# Minibinder substitutions against a YCII-related domain-containing protein

The target is a YCII-related domain-containing protein from Actinomycetes.

Target sequence: MRYLMMIAGLESALPSDEEVVADPAHGDWLREMRRRGVLVTAARLRGSEDATSVQVRDDAVLIADGPFAESKEQIAGFALLDCRDLDEAIEVAAAHPVARVGVIEVRPLWE

Starting minibinder: SPEDREAVRALVEKMEAALRRTGDPKEVAVMAADEFDETDNPAVQRAAIDIMKRLLPKIEPKARETLERLIRRLE

Predicted complex (target, then binder):
Amino acid sequence: MRYLMMIAGLESALPSDEEVVADPAHGDWLREMRRRGVLVTAARLRGSEDATSVQVRDDAVLIADGPFAESKEQIAGFALLDCRDLDEAIEVAAAHPVARVGVIEVRPLWE
Amino acid sequence: SPEDREAVRALVEKMEAALRRTGDPKEVAVMAADEFDETDNPAVQRAAIDIMKRLLPKIEPKARETLERLIRRLE
Repeated sequence: MRYLMMIAGLESALPSDEEVVADPAHGDWLREMRRRGVLVTAARLRGSEDATSVQVRDDAVLIADGPFAESKEQIAGFALLDCRDLDEAIEVAAAHPVARVGVIEVRPLWE
Repeated sequence: SPEDREAVRALVEKMEAALRRTGDPKEVAVMAADEFDETDNPAVQRAAIDIMKRLLPKIEPKARETLERLIRRLE
């Protein structure tokens, strides 16, 4: 079963980009999850200041800088998981380094 | 090897283009660290380290210190 893993947190509490690359735990998690065959793909996202929101209202395209939701917690990355079940997806998410300082949401795909 | 030289040149060109696009030496150093981790080619890995080192003087002191620790681990 496939799950979207959303990696999030308060941007002030999340590691900086240089801290991520300098911490072997991030690379170790990627390598282990690839080895297990549960990692389909993953990527880090730029901070919320690089977000662009797009809506269409009354046939007009509305574009705004920043994320669409007013939230202190921001998505910093994602992974697409292919796990046996939800219990495995939770185990995979709990092992991610950001789980200790932020929050990770796993959500099953329609399939 | 000719394949190694071509791979190193491709990395250097990618990082130079990224620096022109972003104007941000820290961001490019982080990209080079990602490239190091994404390849098994030792020549490309060495080039990624060399790129990070060249960018270090242009990076603010706190981030530079963090990246220096990474480079020491990778060497």

All structures and effects reported here come from computational prediction of the interface, not from measurement.

## Helix 4 beside target Glu18

Binder Leu67→Phe is predicted to be very harmful. The leucine, in helix 4, rests against target Glu18, and with phenylalanine the complex cannot be modelled reliably. The rigid ring may fit poorly in the space that leucine fills. The starting design remains the incumbent, the best design so far.

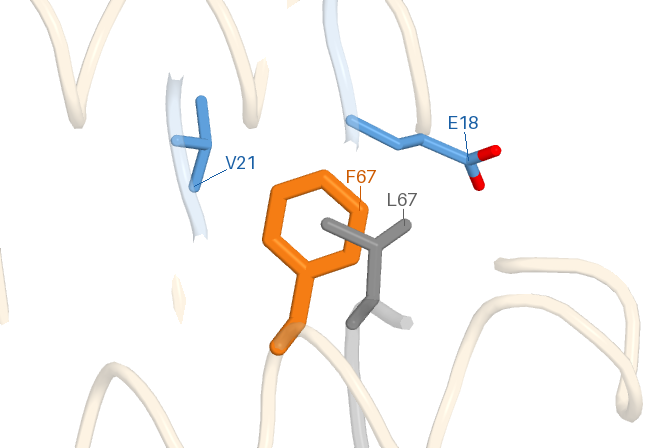
Leu67→Phe near target Glu18 and Val21, with the old side chain in gray, the new one in orange and target residues in blue. Throughout, dashed lines are the polar contacts of just the one model drawn; a bond that most other predictions lack is treated as absent in the text.

## Helix 2 beside target Leu30 and Arg34

Binder Glu38→Met is predicted to be very helpful and is carried forward. The glutamate has no consistent partner, whereas methionine lies against target Leu30, Arg34 and Leu39 and forms a backbone hydrogen bond with Arg34. Binder Val30 also gains contact with target Arg44, and binder Asp37 with target Gly27 and Leu30. A flexible, nonpolar side chain probably suits this leucine-rich patch and helps seat the helix.

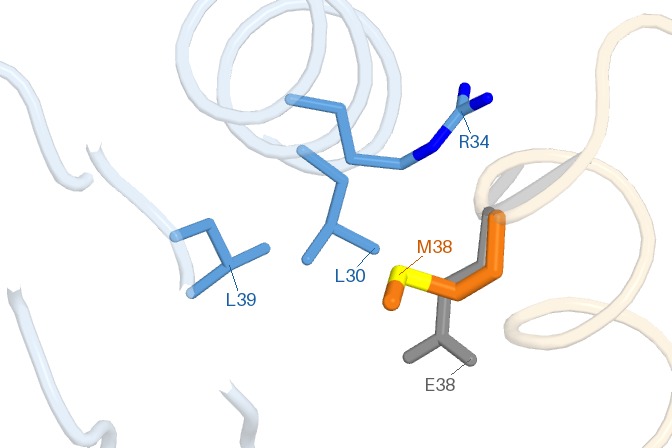
Glu38→Met with target Leu30, Arg34 and Leu39, the old binder superimposed on the new pose.

## Around target Asp17 to Ala22 and Arg46

A large predicted loss makes binder Leu70→Glu harmful, and the incumbent stands. This helix 4 leucine covers target Val21 and Ala22, while the variant yields no dependable binding arrangement. Burying a carboxylate against nonpolar residues on an already acidic helix is likely to be costly.

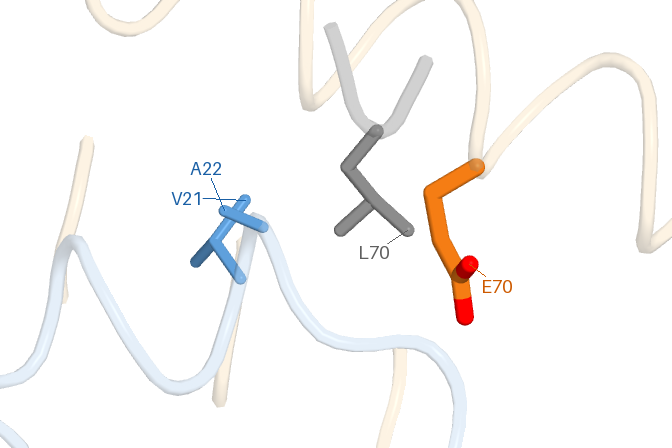
Leu70→Glu beside target Val21 and Ala22.

In helix 2, binder Glu27→Lys is predicted to be severely harmful and is dropped. The glutamate forms a salt bridge with target Arg46; after the charge reversal, the binder's placement is uncertain. Attraction has presumably become repulsion.

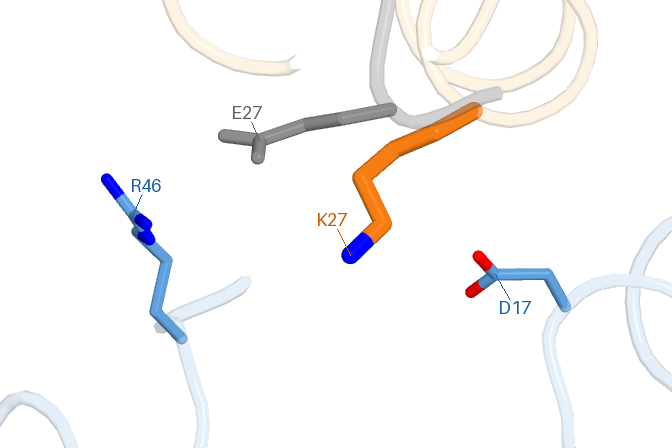
Glu27→Lys with target Asp17 and Arg46.

The next step, binder Ala63→Asn, is also predicted to be very harmful. The alanine sits in helix 4 against target Glu18, and asparagine gives no trustworthy model of the complex. The site may lack room for a larger side chain, and asparagine also favors helices less than alanine does. Ala63 stays.

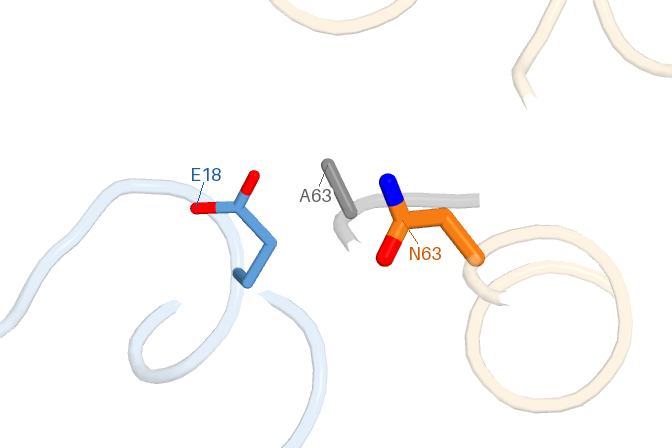
Ala63→Asn next to target Glu18.

For binder Val30→Met, the predicted effect is strongly harmful, so valine is retained. From helix 2 it touches target Asp17, Glu18, Val21 and Arg44, but the methionine variant cannot be positioned with confidence. Both residues are nonpolar, which points to size or shape as the likely problem.

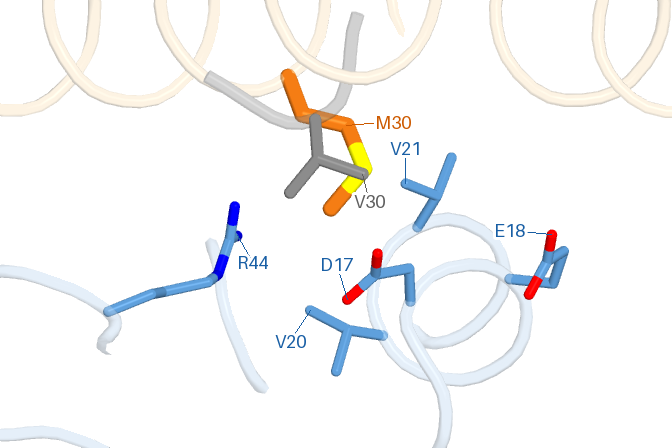
Val30→Met among target Asp17, Glu18, Val20, Val21 and Arg44.

## Helix 2 facing target His26 to Arg34

Binder Asp37→Gln is predicted to be harmless, with no clear gain, and is not adopted. In the incumbent, aspartate contacts target Gly27 and Leu30 and makes a backbone hydrogen bond with Arg34. Glutamine keeps the Gly27 and Leu30 contacts but hydrogen-bonds to Arg31 instead. The even exchange suggests that a negative charge is unnecessary here.

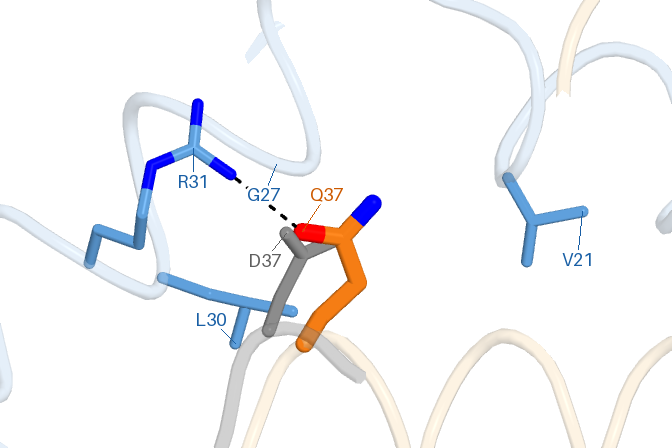
Asp37→Gln with target Val21, Gly27, Leu30 and Arg31.

At the neighboring position, binder Met38→Tyr is predicted to be very harmful, leaving methionine in place. Tyrosine still touches target Leu30 but exchanges Arg34 and Leu39 for Ala42 and Ala43. Binder Asp40 keeps contact with target Arg34 without its former salt bridge, while binder Val30 loses target Arg44 and binder Asp37 loses target Leu30. The ring appears unable to follow the surface as methionine does, and so disturbs its neighbors.

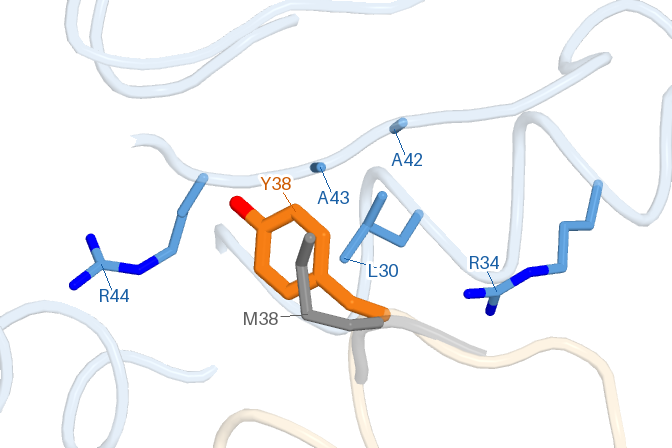
Met38→Tyr with target Leu30, Arg34, Ala42, Ala43 and Arg44, the old binder superimposed on the new pose.

Binder Asp37→Tyr is predicted to be helpful, and this variant becomes the incumbent. Tyrosine preserves the aspartate's contacts with target Gly27, Leu30 and Arg34, extends to His26 and hydrogen-bonds to the backbone of Val21. Binder Asp34 also gains a hydrogen bond to target His26. The broad ring plausibly fills space left open by glycine's lack of a side chain.

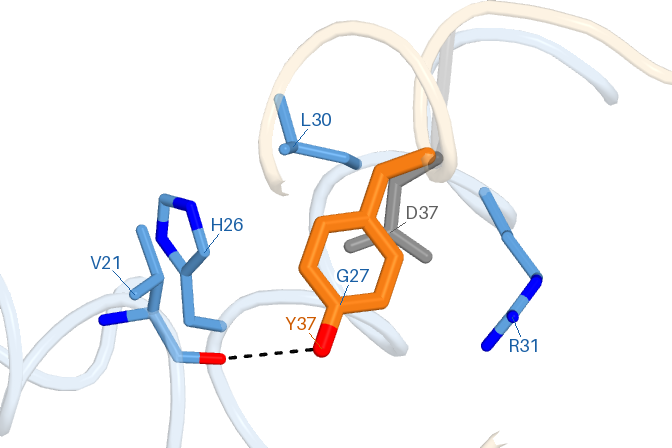
Asp37→Tyr with target Val21, His26, Gly27, Leu30 and Arg31.

Removing the hydroxyl through binder Tyr37→Phe is predicted to be essentially neutral, and tyrosine is kept. Phenylalanine contacts only target Gly27 and Leu30. The hydrogen bonds to target Val21 and Arg34 disappear, as do the His26 contact and the bond from binder Asp34 to His26. These interactions therefore seem dispensable, leaving the ring as the likelier source of the benefit.

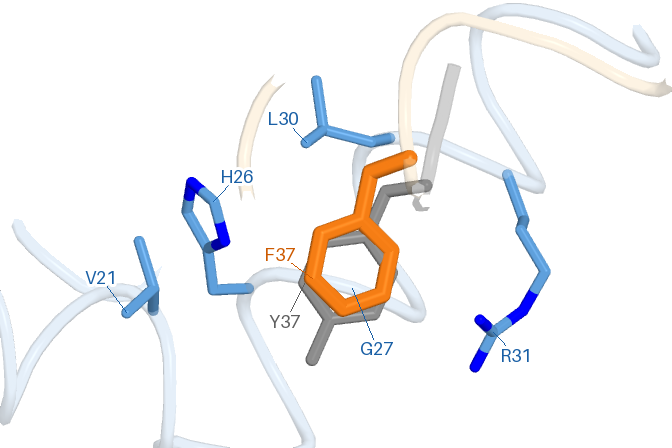
Tyr37→Phe with target Val21, His26, Gly27, Leu30 and Arg31.

## Binder position 63 and target Glu18

Binder Ala63→Arg is predicted to be highly harmful and is discarded. Although opposite in charge to target Glu18, arginine loses the alanine's contact with it and finds no stable alternative. Helix 2 is affected too: binder Tyr37 gains contact with target Val21 but loses Leu30, Met38 trades target Arg34 for Ala42, and Val30 parts from target Arg44. The extra bulk may shift the whole binder.

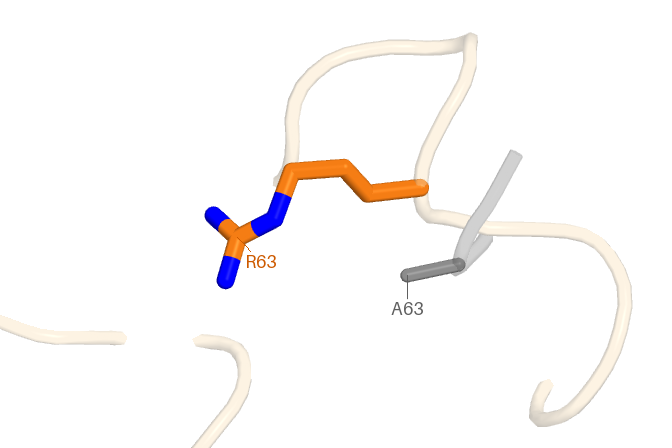
Ala63→Arg, the old binder superimposed on the new pose, with no target residue near enough to be drawn.

## Binder position 37 and target Gly27

The prediction for binder Tyr37→Met is plainly harmful, so the incumbent is unchanged. Methionine retains target Gly27 and Leu30 but gives up the tyrosine's interactions with Val21, His26 and Arg34. Phenylalanine touches the same residues as methionine without a penalty, so the contacts alone do not explain the difference. A flat ring may cover this surface better than a flexible chain.

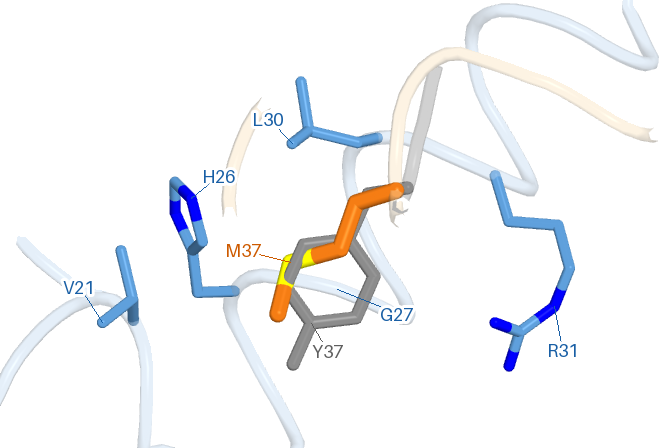
Tyr37→Met with target Val21, His26, Gly27, Leu30 and Arg31.

## The acidic target helix and Arg46

Binder Ala63→Lys is predicted to be very harmful and is not kept. The alanine's close contact with target Glu18 gives way to a complex with no well-defined arrangement. Asparagine, arginine and lysine all fare badly here, suggesting that small size matters more than a chance to pair with the glutamate.

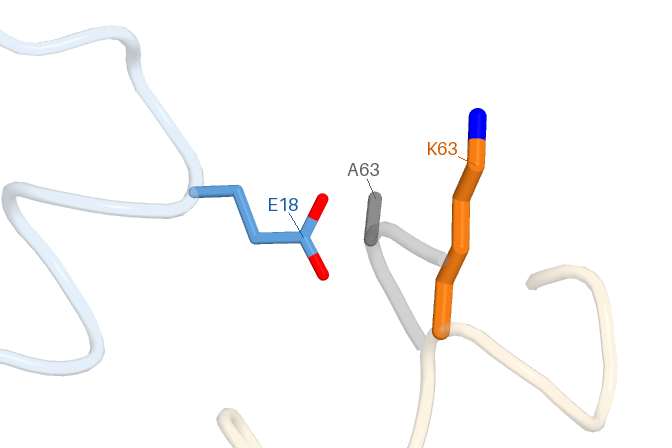
Ala63→Lys next to target Glu18.

Repeated on the incumbent carrying Tyr37, binder Glu27→Lys is predicted to be harmful, though less so than before. This time the complex can be modelled, and lysine sits close to the like-charged target Arg46 in place of the salt bridge. Tyr37 may help hold the binder despite the repulsion. Glutamate stays.

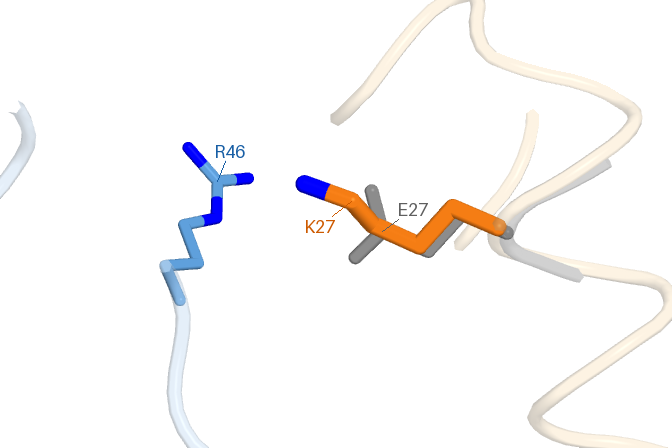
Glu27→Lys beside target Arg46.

Binder Leu67→Asn is predicted to be strongly harmful and is set aside. Leucine lies against target Glu18, whereas the shorter, polar asparagine leaves the binding mode unresolved. Together with the phenylalanine result, this suggests a need for both leucine's shape and its nonpolar character, possibly to support the binder's own fold as well.

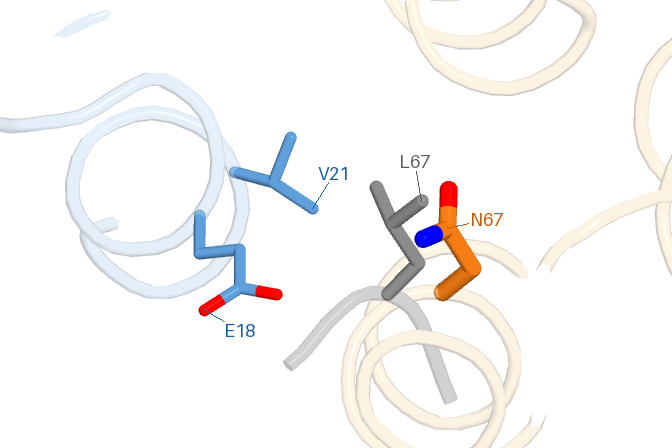
Leu67→Asn near target Glu18 and Val21.

With binder Val30→His, the predicted effect is very harmful, and the incumbent is retained. Histidine hydrogen-bonds to target Asp17 and still touches Val21, but loses the valine's contacts with Glu18 and Arg44. Binder Met38 and Thr66 newly reach target Thr41 and Ala22, respectively. However, binder Ala33 separates from target Val21, and the hydrogen bonds from binder Asp34 to target His26 and from Tyr37 to target Val21 are lost. Like methionine, histidine is probably too large for the site.

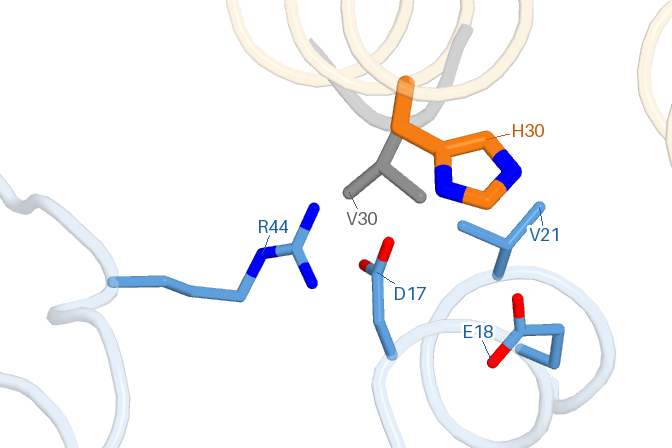
Val30→His with target Asp17, Glu18, Val21 and Arg44.

## The complex and the target's preferences

The best design overall carries Asp37→Tyr + Glu38→Met. Its interface is modelled confidently, and it is predicted to be a large improvement on the starting design.

Final minibinder: SPEDREAVRALVEKMEAALRRTGDPKEVAVMAADEFYMTDNPAVQRAAIDIMKRLLPKIEPKARETLERLIRRLE

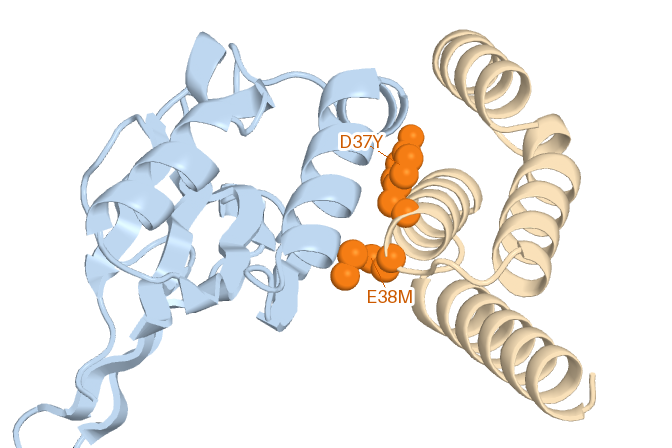
The whole final complex, with the target in pale blue, the binder in pale orange and the side chains that differ from the start as orange spheres.

The predictions favor an interface carried by binder helices 2 and 4. In helix 2, they favor flexible, nonpolar methionine at position 38 against target Leu30, Arg34 and Leu39, and an aromatic ring at 37 over Gly27 and Leu30, with tyrosine and phenylalanine about equal. Position 27 is best kept acidic, opposite target Arg46.

Along target Asp17 to Ala22, the predictions favor compact, nonpolar side chains despite the target's negative charge: valine at binder position 30, alanine at 63, and leucine at 67 and 70. The final model also has salt bridges from binder Lys26, Asp34 and Asp40 to target Glu18, Arg44 and Arg34, respectively, but no step tests those binder positions.

The changes to avoid, according to these predictions, are larger side chains at binder positions 30 and 63, phenylalanine or asparagine at 67, negative charge at 70, positive charge at 27, methionine in place of the ring at 37, and tyrosine at 38.